# Editing a minibinder against a YjgF family protein

The starting design is a 65-residue minibinder that lays its first strand alongside a target strand and rests a helix on the neighboring surface. Its target is a YjgF family translation initiation inhibitor from Nectriaceae.

Target sequence: MSAKAVFSPDAPNPPPFLSQALAIGNPVFCSGQVAIDPKTGAMIGGSVGDRTKRIMLNLSAVLNAAGSSLDRIVKANIYLTNIKDFAEVNEARTCVGVAELPLGTDVEIECAASRGSRRRNNRGL

Starting design: MREIEITLSYEDEGDPAEAIDLARAALRKFAKLLIKYFVDDDLDNWIRTFEWIGGNTYRMTLRRR

Predicted starting complex, target first:
Amino acid sequence: MSAKAVFSPDAPNPPPFLSQALAIGNPVFCSGQVAIDPKTGAMIGGSVGDRTKRIMLNLSAVLNAAGSSLDRIVKANIYLTNIKDFAEVNEARTCVGVAELPLGTDVEIECAASRGSRRRNNRGL
Amino acid sequence: MREIEITLSYEDEGDPAEAIDLARAALRKFAKLLIKYFVDDDLDNWIRTFEWIGGNTYRMTLRRR
Repeated sequence: MSAKAVFSPDAPNPPPFLSQALAIGNPVFCSGQVAIDPKTGAMIGGSVGDRTKRIMLNLSAVLNAAGSSLDRIVKANIYLTNIKDFAEVNEARTCVGVAELPLGTDVEIECAASRGSRRRNNRGL
Repeated sequence: MREIEITLSYEDEGDPAEAIDLARAALRKFAKLLIKYFVDDDLDNWIRTFEWIGGNTYRMTLRRR
């Protein structure tokens, strides 16, 4: 079974030697994403949380192009340059999202997900 | 049973005993964010296992129910 390259215009262009993801039958294997804005091609500024959110949006676009979605992730690999910045998030603040991640930590995330359609969300049609 | 595996690798060097605690905290935080915002569930509904798998790499496995 041959791997099929996946491409989404809503995620950053990959370098020439890399695909955004490879689909091999049911699973899709996404290449690592960093916080590049696909419209500008530039790394976004702001907090580590803002960068993590951008990474997840990039992965979402790639997974959708492969007929998958973030809620179908079965494996994720997180790569950090500095573990202390990531691990020091205060758990006592239960309503804080990804914006709690320390500024300046380089984060890269790759994942694998299953493929297949889900029942359509009820958006009025 | 649904299963999600999360692996964390990091570049900085430090005290191995401190690194284990930091890795557990980081993986738990990411697991909580992933489950709440992208799986639309509560992490308390998932059984977590944590293990060191060598070098600067740790793994947390999430199993639903």

Binder residues 5 to 12 form backbone hydrogen bonds along the target from Val74 to Ile83, and Glu5 makes a salt bridge with target Lys75. The binder's Ile6, Leu8 and Phe30 gather around target Ile78, while Phe38 reaches target Met56 and Leu70. Every structure here, and every verdict on binding, is computed rather than measured.

## Glutamate 11 to glutamine, leucine 33 to isoleucine

What do two conservative edits, in a loop and the helix, accomplish? They give a poorer predicted binder. Gln11 keeps glutamate's contacts with target Leu80 and Thr81, and Ile33 meets target Leu101 where leucine had no consistent partner. These contacts do not explain the decline.

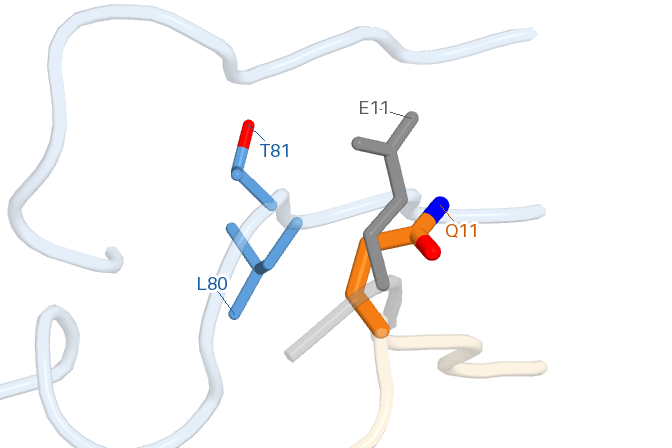
Glutamate 11 to glutamine beside target Leu80 and Thr81, with the old side chain gray, the new one orange and target residues blue. Here and below, any dashes link polar atoms that lie close in one sampled model; the text goes by what most predictions agree on, which may be fewer bonds.

## Glutamate 5 to lysine, leucine 8 to lysine

Can the strand take two lysines? The pair is predicted to be very harmful, and the binder cannot be placed reliably. Lys5 may repel target Lys75, while Lys8 would put a charge among target Ile78, Leu80 and Ile83. Either could be responsible.

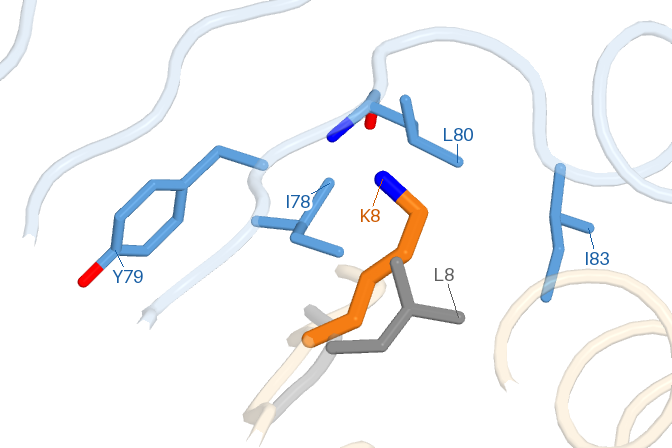
Leucine 8 to lysine, overlaid on the earlier pose, with target Ile78, Tyr79, Leu80 and Ile83.

## Glutamate 11 to leucine

Does this loop position need its charge? Leucine is predicted to be harmless, though no improvement. It still touches target Thr81, and the hydrogen bond to target Leu80 uses the backbone, which both residues supply.

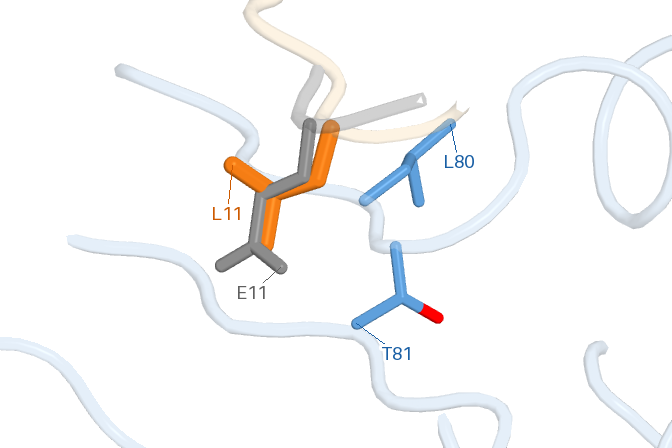
Glutamate 11 to leucine beside target Leu80 and Thr81.

## Alanine 26 to glutamate, phenylalanine 38 to histidine

What if the helix becomes more polar? This variant is inferior by the score. Glu26 adds hydrogen bonds to target Asn90, but His38 loses target Met56, and the binder's Glu18 loses its salt bridge to target Lys84. The new bonds may not repay such losses, though neither edit can be blamed alone.

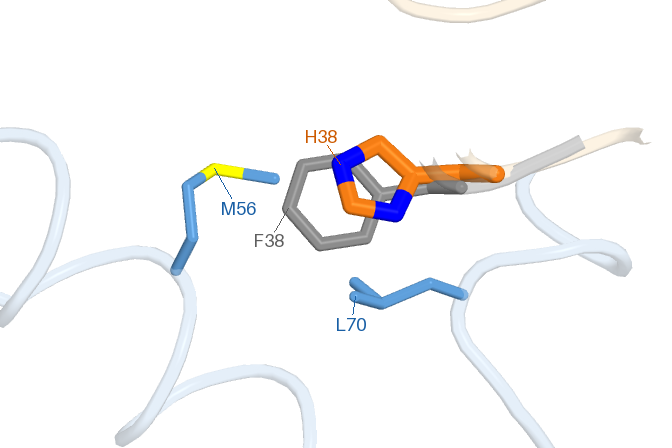
Phenylalanine 38 to histidine with target Met56 and Leu70.

## Leucine 8 to phenylalanine

Would a larger hydrophobic residue suit the middle of the strand? The variant is expected to be a much weaker binder, and no dependable arrangement emerges. Leucine nestles against target Ile78, Leu80 and Ile83, where a rigid ring probably lacks room.

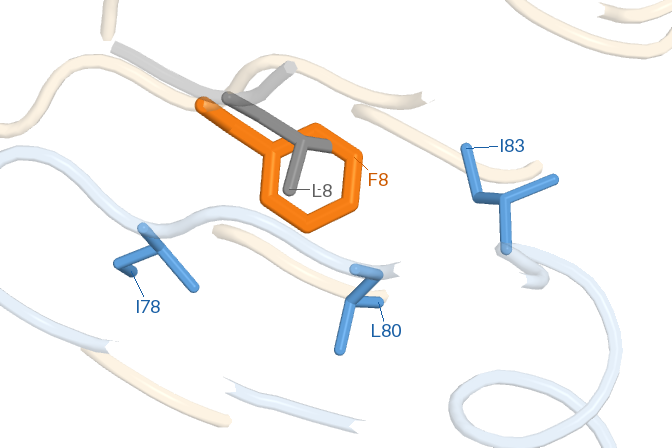
Leucine 8 to phenylalanine with target Ile78, Leu80 and Ile83.

## Alanine 26 to proline

How does proline fare here? It is computed to be highly unfavorable, leaving the binder's position uncertain. Alanine lies against target Phe86 and Ala87. Proline lacks the backbone hydrogen that a helix uses for bonding, so it probably distorts this stretch.

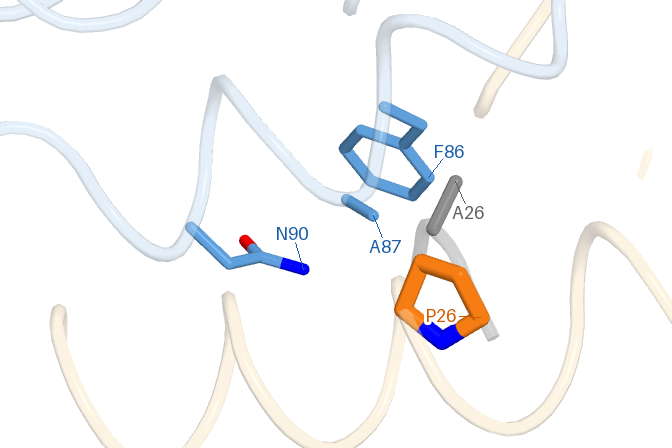
Alanine 26 to proline with target Phe86, Ala87 and Asn90.

## Phenylalanine 38 to alanine

What happens when this helix residue loses its ring? The result is a better predicted binder and becomes the best design so far. Ala38 gives up target Met56, keeps target Leu70 and gains a backbone hydrogen bond with target Asp71. The smaller side chain may let the backbones approach.

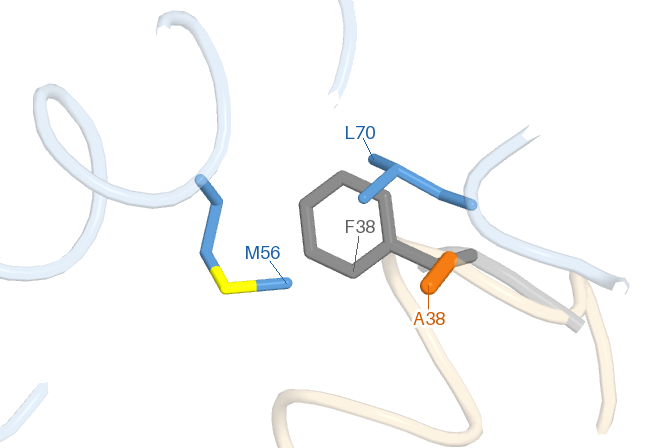
Phenylalanine 38 to alanine with target Met56 and Leu70.

## Serine 9 to threonine, glutamate 11 to glutamine

With Ala38 in place, do two mild edits matter? Together they are computed to be neutral and are not kept. Both residues preserve their backbone pairing, and Thr9 touches target Tyr79 as serine did. A new hydrogen bond from binder Thr7 to target Asn77 brings no evident gain.

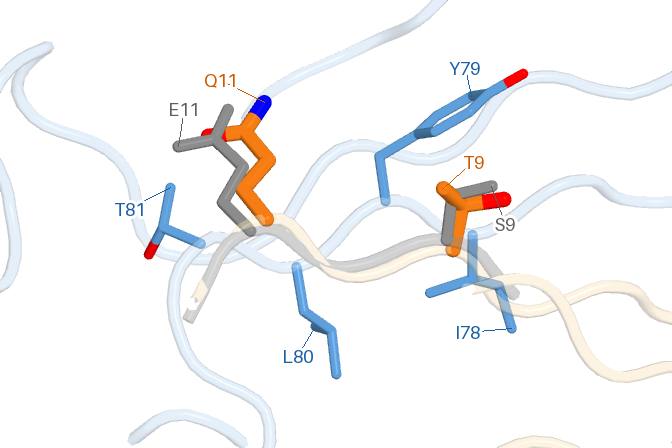
Serine 9 to threonine and glutamate 11 to glutamine with target Ile78, Tyr79, Leu80 and Thr81.

## Glutamate 3 to lysine

What about reversing a charge early in the strand? Predicted binding is about the same, so Glu3 stays. Either residue only grazes target Val74. The salt bridge between binder Glu5 and target Lys75 disappears, suggesting that it is not essential.

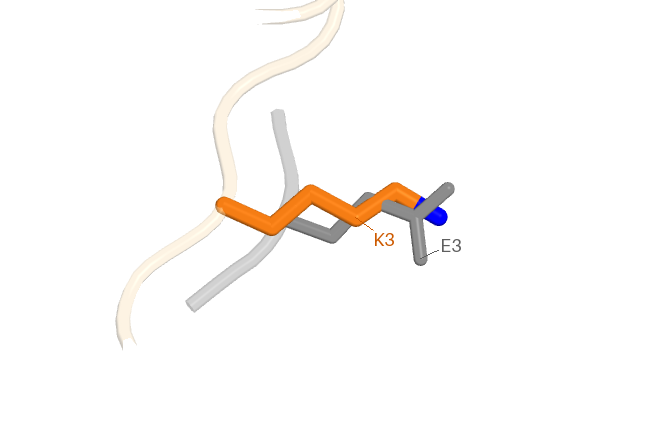
Glutamate 3 to lysine, with no target residue near enough to draw.

## Leucine 8 to tyrosine, lysine 29 to leucine

How do a ring on the strand and a leucine on the helix combine? The variant is far inferior by the score. The binder shifts, and its loop loses backbone bonds to target Leu80 and Thr81. Tyr8 keeps only target Leu80 of leucine's partners, while residue 29 leaves target Phe86 and just brushes Val48. Crowding at position 8 would fit the phenylalanine result, though Leu29 may contribute.

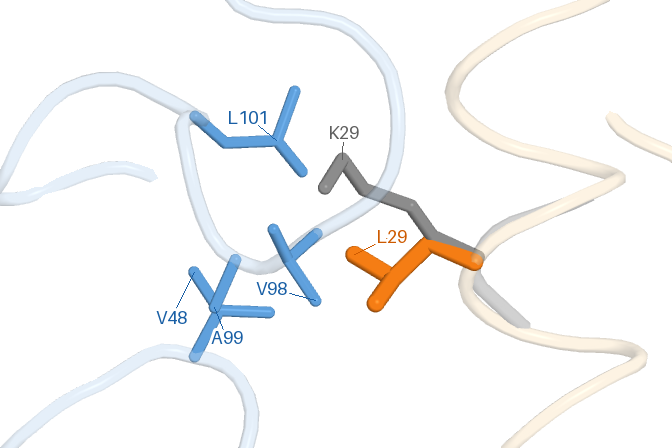
Lysine 29 to leucine, with the old binder overlaid on the new pose, near target Val48, Val98, Ala99 and Leu101.

## Glutamate 5 to tyrosine, aspartate 12 to alanine

Can the binder spare these two acids? Replacing them yields a much poorer predicted binder. Tyr5 still lies against target Lys75, without the salt bridge. Ala12 still touches target Asn82 but loses the hydrogen bonds to target Thr81 and Ile83. Aspartate may anchor the loop, but its share is not isolated.

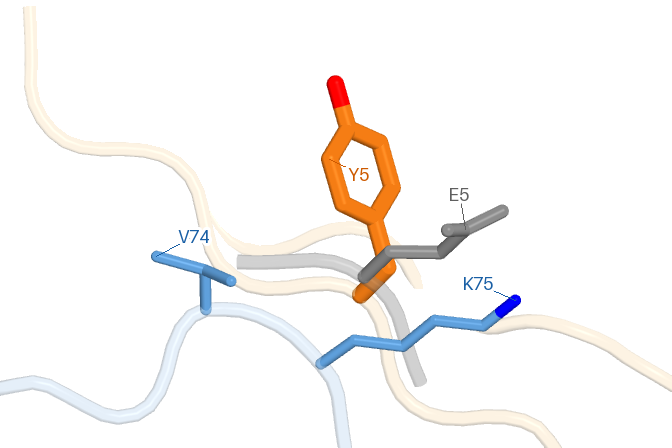
Glutamate 5 to tyrosine with target Val74 and Lys75.

## Glutamate 5 to arginine

And if only position 5 changes, to a positive residue? That edit is predicted to be harmful. Backbone bonds to target Val74 and Ala76 survive, but both packing and the salt bridge with target Lys75 go. Since the Lys3 variant loses these without penalty, repulsion between Arg5 and target Lys75 is a plausible cause.

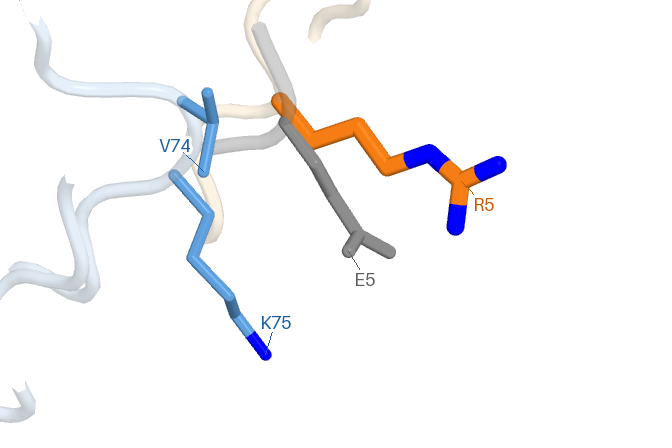
Glutamate 5 to arginine with target Val74 and Lys75.

## Serine 9 to threonine, leucine 34 to isoleucine

What comes of two side chains that branch near the backbone? This variant is expected to be a stronger binder, and both edits join the best design so far. Leu34 only skims target Met56 and Ile73, whereas Ile34 settles against that methionine. Thr9 keeps serine's contacts, and binder Thr7 again bonds to target Asn77. The earlier neutral variant with Thr9 hints that Ile34's hydrophobic fit matters, but neither edit is tested alone.

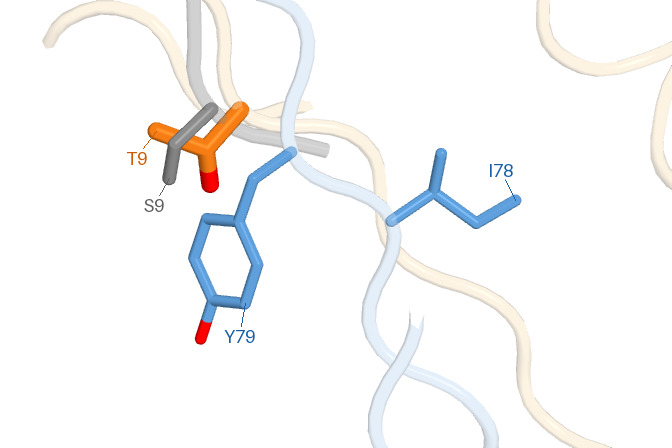
Serine 9 to threonine with target Ile78 and Tyr79.

## Valine 39 to phenylalanine

Does a ring next to Ala38 change anything? The variant is level by the score and is set aside. Unlike valine, Phe39 rests on target Asp71, but hydrogen bonds from binder Ala38 to target Asp71 and binder Arg2 to target Ile73 vanish. Gain and loss may cancel.

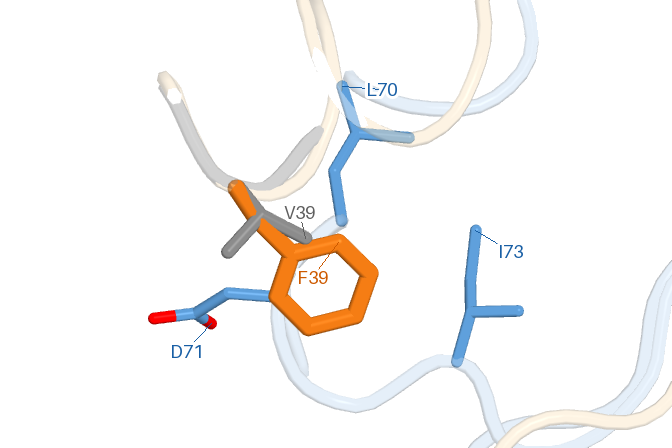
Valine 39 to phenylalanine with target Leu70, Asp71 and Ile73.

## Threonine 7 to isoleucine, glutamate 11 to glutamine

Is the hydroxyl at position 7 needed? These edits are predicted to be harmless, without benefit, and neither is kept. Ile7 replaces the hydrogen bond to target Asn77 with packing, and both edited residues hold their backbone bonds. Gln11 again appears tolerated, which casts suspicion on Ile33 in the first variant.

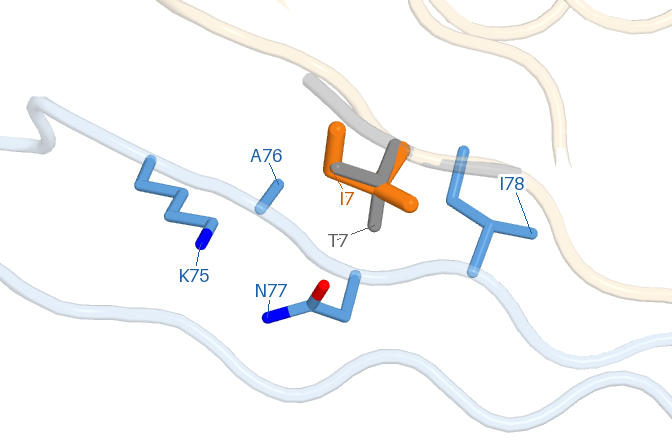
Threonine 7 to isoleucine with target Lys75, Ala76, Asn77 and Ile78.

## Glutamate 11 to leucine, revisited

Does this leucine behave differently in the best design so far? Again it is computed to be neutral, and Glu11 remains. The backbone bond to target Leu80 and the contact with target Thr81 persist.

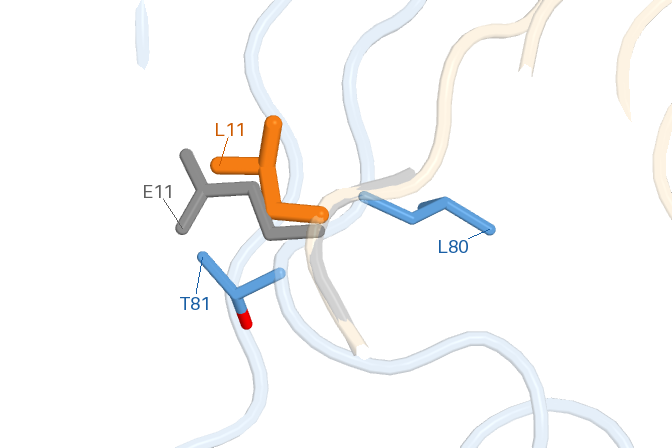
Glutamate 11 to leucine with target Leu80 and Thr81.

## Leucine 22 to aspartate

Can an acid replace this helix leucine? Expected binding hardly moves, and the edit is not adopted. Asp22 keeps target Ile83 and trades target Lys84 for Ala87. The position may be exposed enough to leave a charge in water.

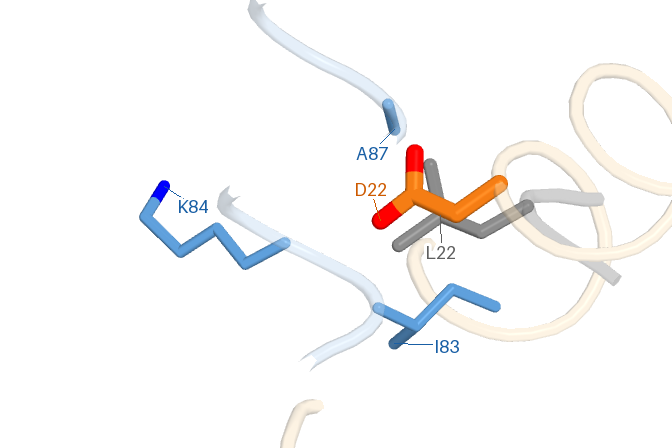
Leucine 22 to aspartate with target Ile83, Lys84 and Ala87.

## What this target wants

The best design overall carries serine 9 to threonine, leucine 34 to isoleucine and phenylalanine 38 to alanine. It is a far better predicted binder than the start, with a confidently modelled interface.

Final design: MREIEITLTYEDEGDPAEAIDLARAALRKFAKLIIKYAVDDDLDNWIRTFEWIGGNTYRMTLRRR

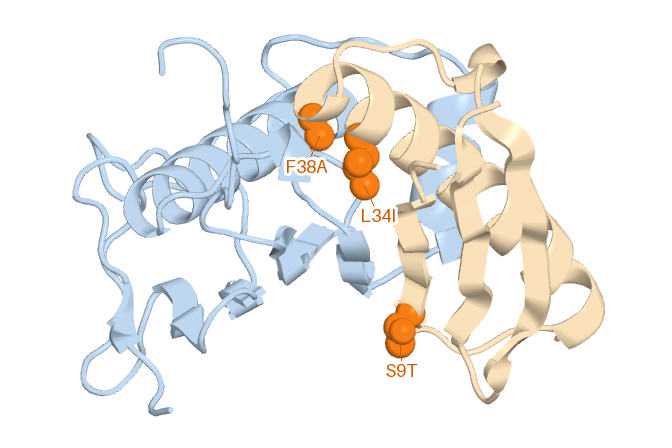
The final complex, with the target pale blue, the binder pale orange and side chains that differ from the start as orange spheres.

The predictions favor backbone pairing from binder positions 5, 7, 9 and 11 to target Val74, Ala76, Ile78 and Leu80. Side chains at 7, 9 and 11 have some freedom. Position 8 prefers leucine against target Ile78 and Leu80, position 5 prefers glutamate opposite target Lys75, and Asp12 is probably worth keeping for its bond to target Ile83.

On the helix, they favor small Ala38 beside target Leu70 and, in company with Thr9, hydrophobic Ile34 against target Met56. Phe30, never edited, covers the patch around target Ile78 and Phe86. The predictions argue against a positive charge at 5, rings and probably charges at 8, and proline at 26.